User: The target is DUF7884 domain-containing protein.

Target sequence: MSSAPPDRRAAAAAGLLRRVFASLEAPLTFRLWDGTTTCVGTTGESGCAVVFRSRGAFRRIVRRPTSLRFGEAYIHGELDIEGDIFAAMRAASAIERLRVPLGARLAVLAGLLRV

Starting minibinder: MSEKVKKRLENVMNLYLYYAREYKKINKIYKADGGGDKEIKKEYKYYKTSHNFILKFLKLNLSEDELLELIKQV

The two are predicted to dock like this:
């Protein structure tokens, strides 16, 4: 059975993840609520996937994407991590060093209106 | 759900033990090196930052007694 086309909101979310994590110094794979997958950061095997199960979880986390918010969402079930949790920790460490230009931050906040 | 939260918290506690032990090791090497080796410094910063992050998270999610018991295992 072939999959449906990606949800337009999920496609927008994938674009925002690429924008937020454009300068990430680690490979990281995201999967969204409709199955859409996007890889960000450096090339290579990420070893894990961060899964957003809902639009709401995505919007809450991506507004201020910190490793603490990812960790809290993971613990409380709003976010899943599939694969190697140590790979997820390496990505989390890279997120703490991430610098997002002001223009990109503003574009992400505006873009969340489409998610 | 309670069991899922418990298991996920245990996963983070195990991450803490790993990073705390590695931080302890690299801290000795880094201090002995005196900051001259760029690769030692890079590794030191990675484990220090990772350790401090996980500890901050666990301080928010464990009781003081649970945290002290975990730290004793390092």
């Amino acid at each position: 059975m072939s999959s449906a086309p990606p949800d337009r909101r999920a496609a927008a979310a994938a674009g925002l993840l690429r924008r937020v994590f454009a300068s990430l110094e680690a490979p990281l794979t995201f999967r969204l609520w409709d199955g859409t997958t996007t890889c960000v950061g450096t090339t290579g095997e990420s070893g894990c996937a961060v899964v957003f199960r809902s639009r709401g979880a995505f919007r809450r986390i991506v507004r201020r994407p910190t490793s603490l918010r990812f960790g809290e969402a993971y613990i409380h079930g709003e976010l899943d991590i599939e694969g190697d949790i140590f790979a997820a920790m390496r990505a989390a460490s890279a997120i703490e060093r991430l610098r997002v230009p002001l223009g990109a931050r503003l574009a992400v906040l505006a873009g969340l209106l489409r998610v | 759900m309670s069991e899922k939260v418990k298991k996920r918290l245990e996963n983070v506690m195990n991450l803490y033990l790993y990073y705390a032990r590695e931080y302890k090791k690299i801290n000795k090497i880094y201090k002995a090196d005196g900051g001259g080796d760029k690769e030692i410094k890079k590794e030191y910063k990675y484990y220090k930052t990772s350790h401090n992050f996980i500890l901050k998270f666990l301080k928010l999610n464990l009781s003081e007694d649970e945290l002290l018991e975990l730290i004793k295992q390092v």

All structures and binding changes here are computed predictions, not laboratory measurements. What does Ser50Asp do to the binder?

Expert: It is predicted to weaken binding. Ser50, on the binder's second helix, only grazes the target's Met89 and Ser93, and the mutant cannot be placed reliably on the target. Burying a charge beside methionine may be costly. The starting design remains the parent.

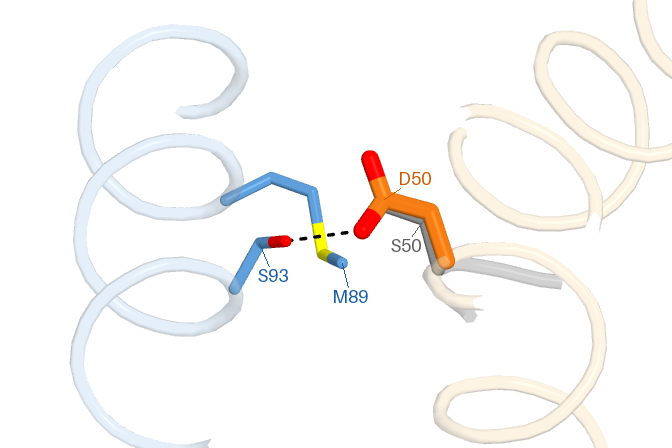
Ser50Asp near target Met89 and Ser93, with the old side chain gray, the new one orange and target residues blue. Only one of the repeated predictions is pictured each time, with dashes for its possible hydrogen bonds; the text goes by what most predictions agree on, which may be fewer bonds.

User: What about Leu15Tyr?

Expert: This mutant is far less likely to bind, by the model. Leu15, on the first helix, rests against the target's Ile85 and Phe86. With tyrosine, no dependable binding arrangement emerges, perhaps because this nonpolar patch cannot accommodate a larger ring with a polar tip.

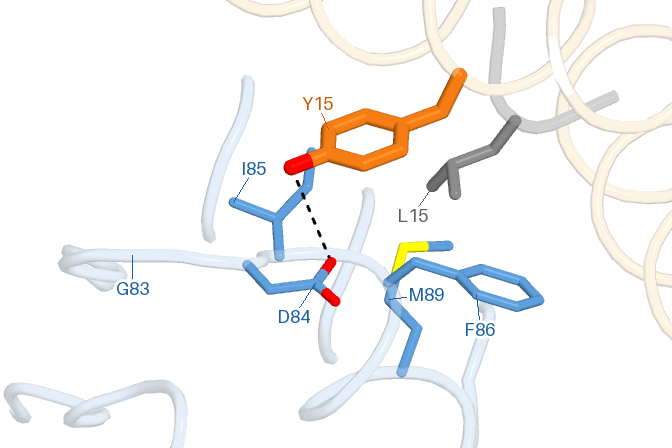
Leu15Tyr with target residues including Ile85, Phe86 and Met89.

User: And Arg8Tyr+Leu60Met?

Expert: The pair underperforms badly in silico. The binder's Arg8 forms a salt bridge with target Asp80, hydrogen-bonds to the backbone of Tyr74 and Leu79, and lies against Tyr74 and Ile75. On the second helix, Leu60 touches target Leu68. The mutant's placement is uncertain. Losing arginine's polar network is a plausible cause, though the two replacements are not separated.

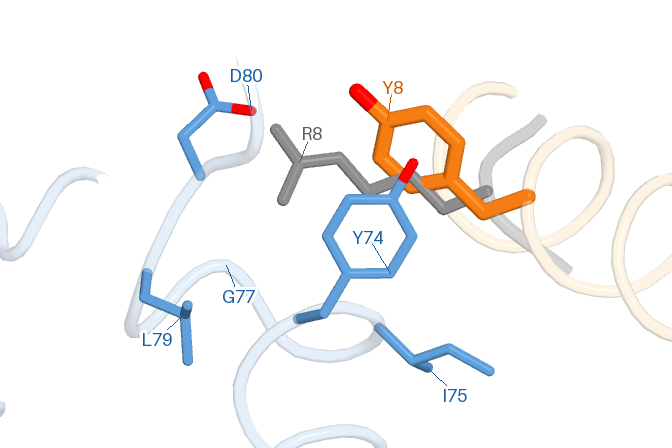
Arg8Tyr with target Tyr74, Ile75, Gly77, Leu79 and Asp80.

User: How does Asn11Ile fare?

Expert: It is predicted to strengthen binding greatly, and this mutant becomes the parent. Asn11, on the first helix, hydrogen-bonds to target Tyr74, which isoleucine only brushes. Elsewhere, binder Leu15 gains contact with target Met89, and binder Asn61 hydrogen-bonds to target Glu72. The local contact does not explain the gain, but isoleucine suits a helix better than asparagine and may help seat the binder.

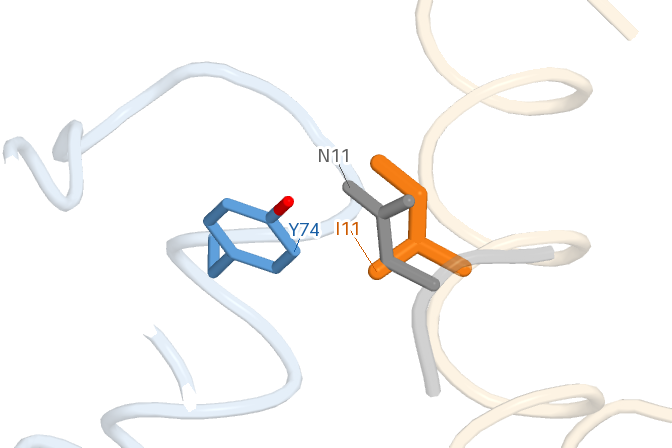
Asn11Ile beside target Tyr74.

User: What happens with Lys4Leu+Tyr46Gln?

Expert: The combination is predicted to be neutral, so the parent stays. Binder position 4 loses its salt bridge to target Asp80 and most of its contact with Gly77. Gln46 only skims the target's Arg90 and Ser93, where tyrosine packs. New contacts may compensate: binder Thr49 meets target Ser93 and Glu96, and binder Phe53 also reaches Glu96.

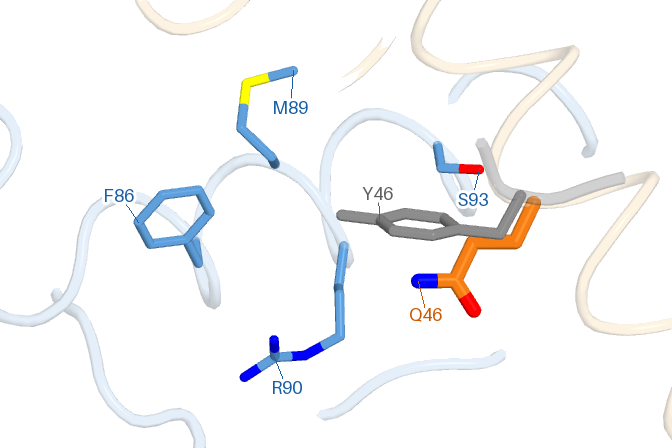
Tyr46Gln with target Phe86, Met89, Arg90 and Ser93.

User: And Ile54Met?

Expert: It performs about as well as the parent in silico and is not kept. Either nonpolar side chain reaches target Met89 from the second helix. Binder Val12 gains contact with target Ile75 while binder Leu60 leaves target Leu68, possibly an even trade.

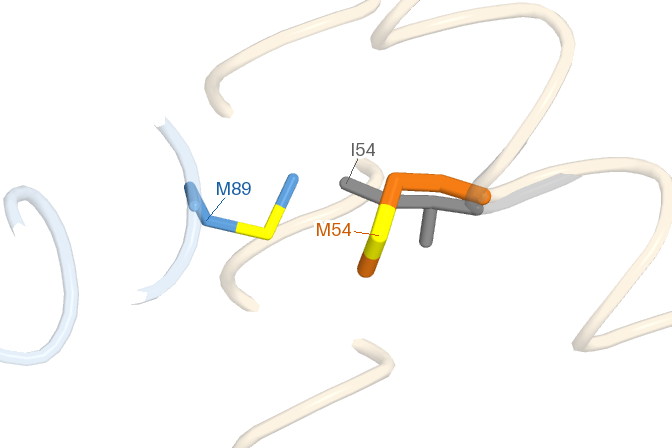
Ile54Met beside target Met89.

User: What about Ile54Leu+Asn61Phe?

Expert: This mutant outperforms the parent in silico and takes its place. Leu54 maintains the contact with target Met89. Further along the helix, position 61 trades a hydrogen bond with target Glu72 for packing against Ile75, while binder Val5 loses touch with target His76. Covering more nonpolar surface may help, but neither replacement can be credited alone.

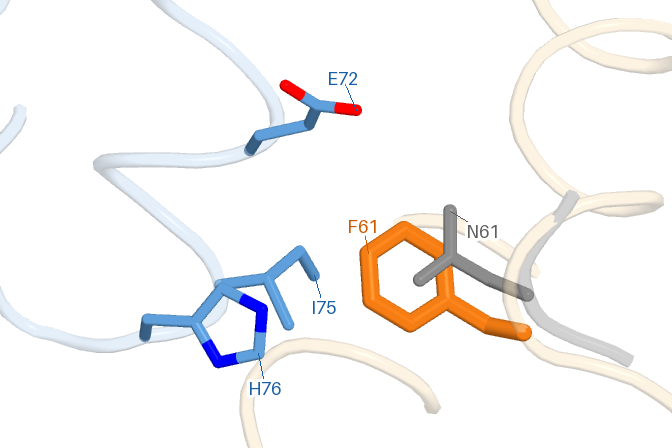
Asn61Phe with target Glu72, Ile75 and His76.

User: What does Leu54Phe do?

Expert: It is predicted to be deleterious. The ring still meets target Met89, and the binder's Val5, Val12 and Tyr46 gain contacts with target His76, Tyr74 and Met89, respectively. However, binder Leu15 loses its hold on Met89, suggesting that the extra bulk disturbs the fit around that methionine.

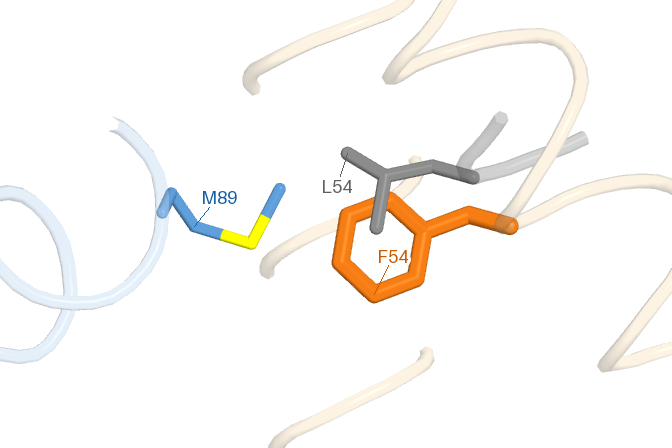
Leu54Phe beside target Met89.

User: And Tyr46Glu+Leu54Met?

Expert: Together they are predicted to weaken binding sharply. Met54 still touches target Met89, but Glu46 gives up tyrosine's packing against target Arg90 and Ser93 and finds no stable partner. The salt bridge from binder Glu43 to Arg90 also disappears, although binder Phe53 gains target Glu96. The lost contacts cluster near position 46, but both replacements may contribute.

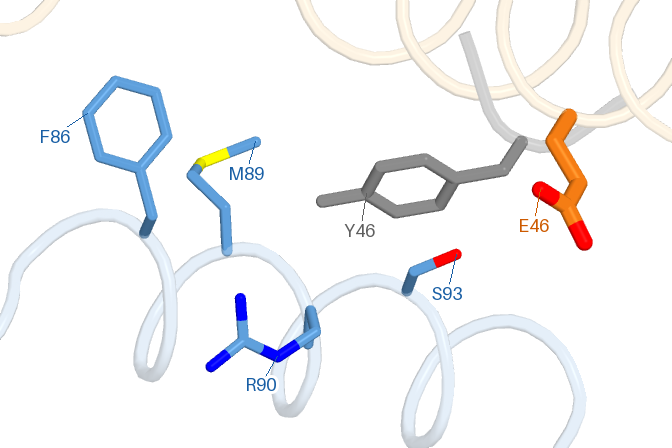
Tyr46Glu with target Phe86, Met89, Arg90 and Ser93.

User: How about Leu54Val?

Expert: By the model, this mutant is less likely to bind. Valine keeps the contact with target Met89, but again binder Glu43 loses target Arg90 as binder Phe53 picks up target Glu96. A shorter side chain that branches near the backbone may shift how the second helix sits.

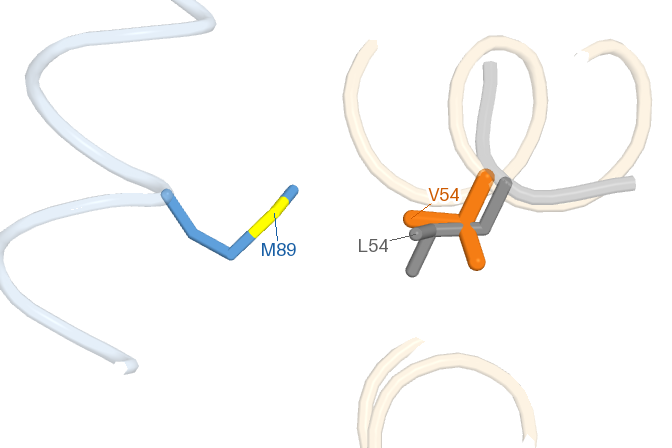
Leu54Val beside target Met89.

User: What is the effect of Leu9Trp?

Expert: It underperforms in silico. Both side chains reach target Ile75 from the first helix, but with tryptophan present, binder Phe61 no longer does. The large ring probably competes for the same small patch.

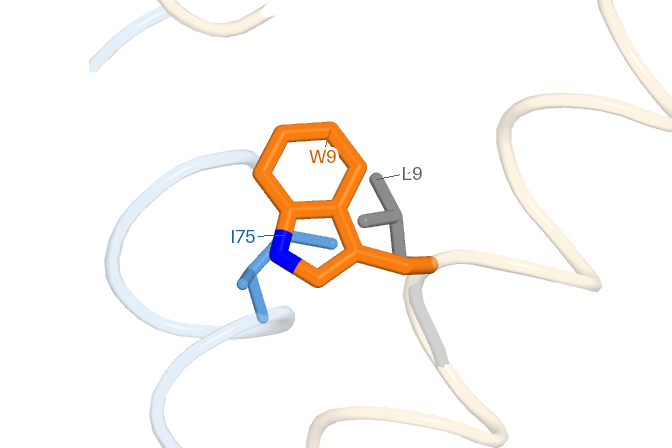
Leu9Trp beside target Ile75.

User: And Leu9Ile?

Expert: Predicted binding is essentially unchanged, and the parent keeps leucine. Isoleucine sits against target Ile75 just as leucine does, consistent with room for a medium-sized nonpolar side chain of either shape.

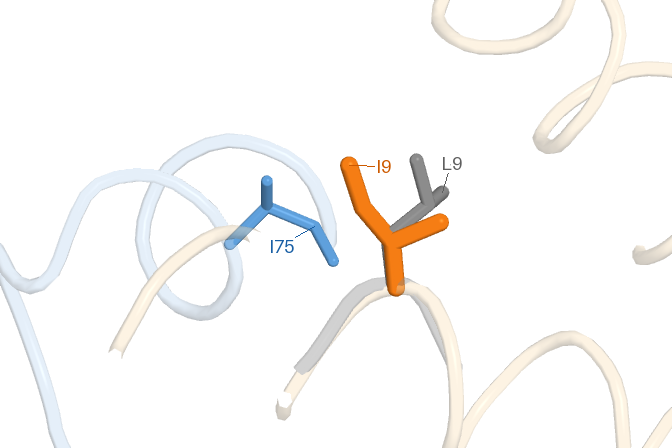
Leu9Ile beside target Ile75.

User: What does Tyr46Glu do alone?

Expert: It is predicted to be deleterious, though less so than with Leu54Met, which suggests that methionine adds a cost in that pair. Packing against target Arg90 and Ser93 is lost, as is binder Glu43's salt bridge to Arg90, while binder Phe53 gains target Glu96. Since glutamine is tolerated alongside Lys4Leu in an earlier parent, the trouble may be a negative charge near Glu43 more than the missing ring.

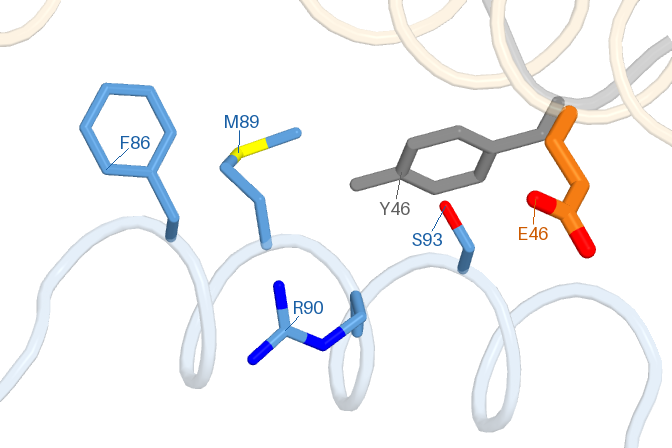
Tyr46Glu near target Phe86, Met89, Arg90 and Ser93.

User: How does Phe57Leu compare?

Expert: The mutant is more likely to bind, by the model, and becomes the parent. From the second helix, leucine touches the same target residues as phenylalanine: Leu68, Gly71, Glu72 and Ile75. On the first helix, Val5 regains target His76, and Val12 meets target Tyr74 and Ile75. The smaller side chain may let both helices settle closer to the target.

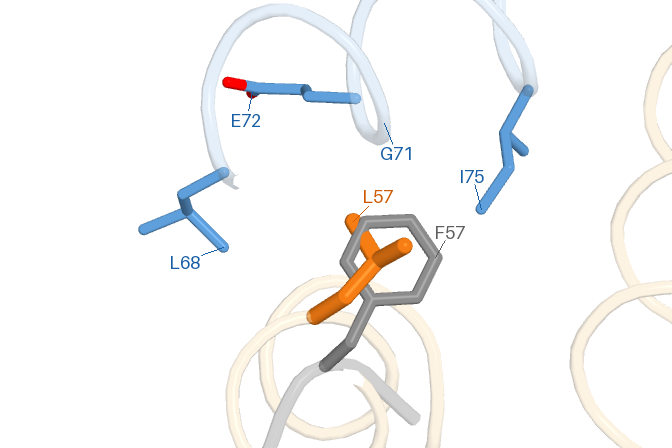
Phe57Leu with target Leu68, Gly71, Glu72 and Ile75.

User: What about Arg8Trp+Leu60Tyr?

Expert: This pair is predicted to be strongly deleterious. Trp8 still lies against target Tyr74 and Ile75 but lacks arginine's backbone hydrogen bonds and salt bridge to Asp80. Tyr60 only grazes target Glu72, whereas leucine packs against both Leu68 and Glu72. The binder's Leu9, Leu15 and Glu43 also lose target Ile75, Phe86 and Arg90, respectively. An aromatic ring seems a poor substitute for arginine, though position 60 may share the blame.

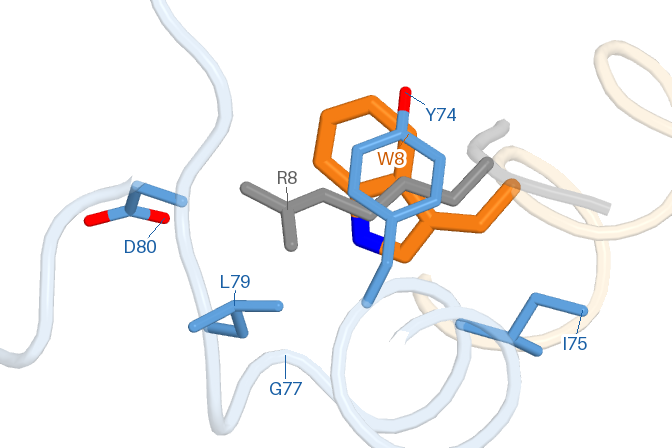
Arg8Trp with target Tyr74, Ile75, Gly77, Leu79 and Asp80.

User: And Val5Phe?

Expert: It is predicted to be neutral and is not carried forward. Near the start of the first helix, either residue touches target Ile75 and His76. The ring apparently fits but finds no additional partner.

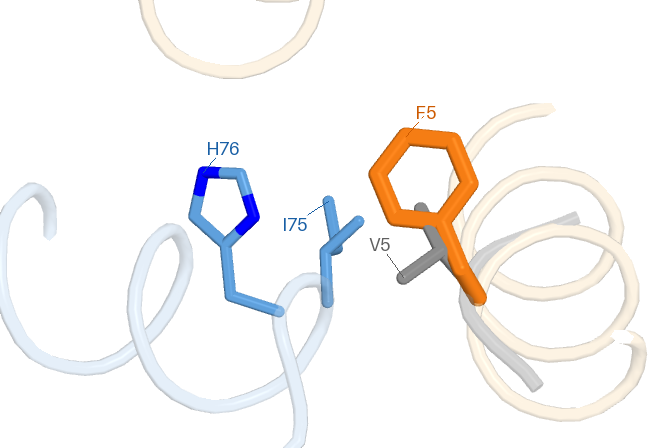
Val5Phe with target Ile75 and His76.

User: What does Asn14Gln do?

Expert: By the model, the mutant is about as likely to bind as the parent, which stays. Neither amide makes a lasting contact with the target from this first-helix position, so the extra length probably matters little.

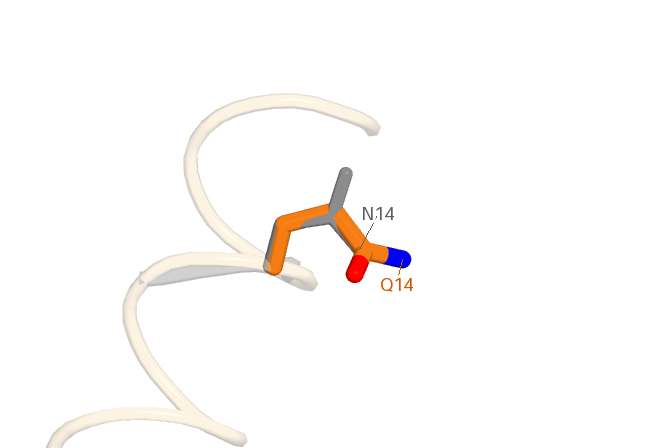
Asn14Gln, with no target residue close enough to be drawn.

User: Which design is best overall, and what does this target want from a binder?

Expert: The best carries Asn11Ile+Ile54Leu+Phe57Leu+Asn61Phe. It far outperforms the starting design in silico, and its interface is predicted with confidence.

Its sequence: MSEKVKKRLEIVMNLYLYYAREYKKINKIYKADGGGDKEIKKEYKYYKTSHNFLLKLLKLFLSEDELLELIKQV

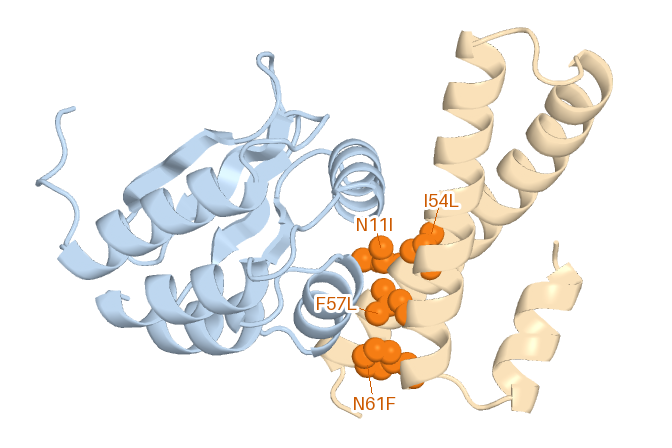
The final complex, with the target pale blue, the binder pale orange and side chains that differ from the start as orange spheres.

The predictions favor a largely nonpolar face with charged partners for the target's Asp80 and Arg90. The binder's Val5, Leu9, Val12, Leu57 and Phe61 gather around target Ile75, while its Leu15, Tyr18, Tyr19, Phe53 and Leu54 cover the target patch formed by Ile85, Phe86 and Met89. Binder Arg8 engages Asp80 and the nearby target backbone, and binder Glu43 and Tyr46 meet Arg90.

Medium-sized aliphatic side chains do best at several binder positions: leucine or isoleucine at 9, isoleucine at 11 despite little direct contact, and leucine at 15, 54 and 57. Phenylalanine at 61 is favored together with Leu54, and positions 5 and 14 tolerate the replacements tried. The predictions argue against bulky rings at 9, 15 and 54, valine at 54, negative charge at 46 or 50, and replacing Arg8 and Leu60 together.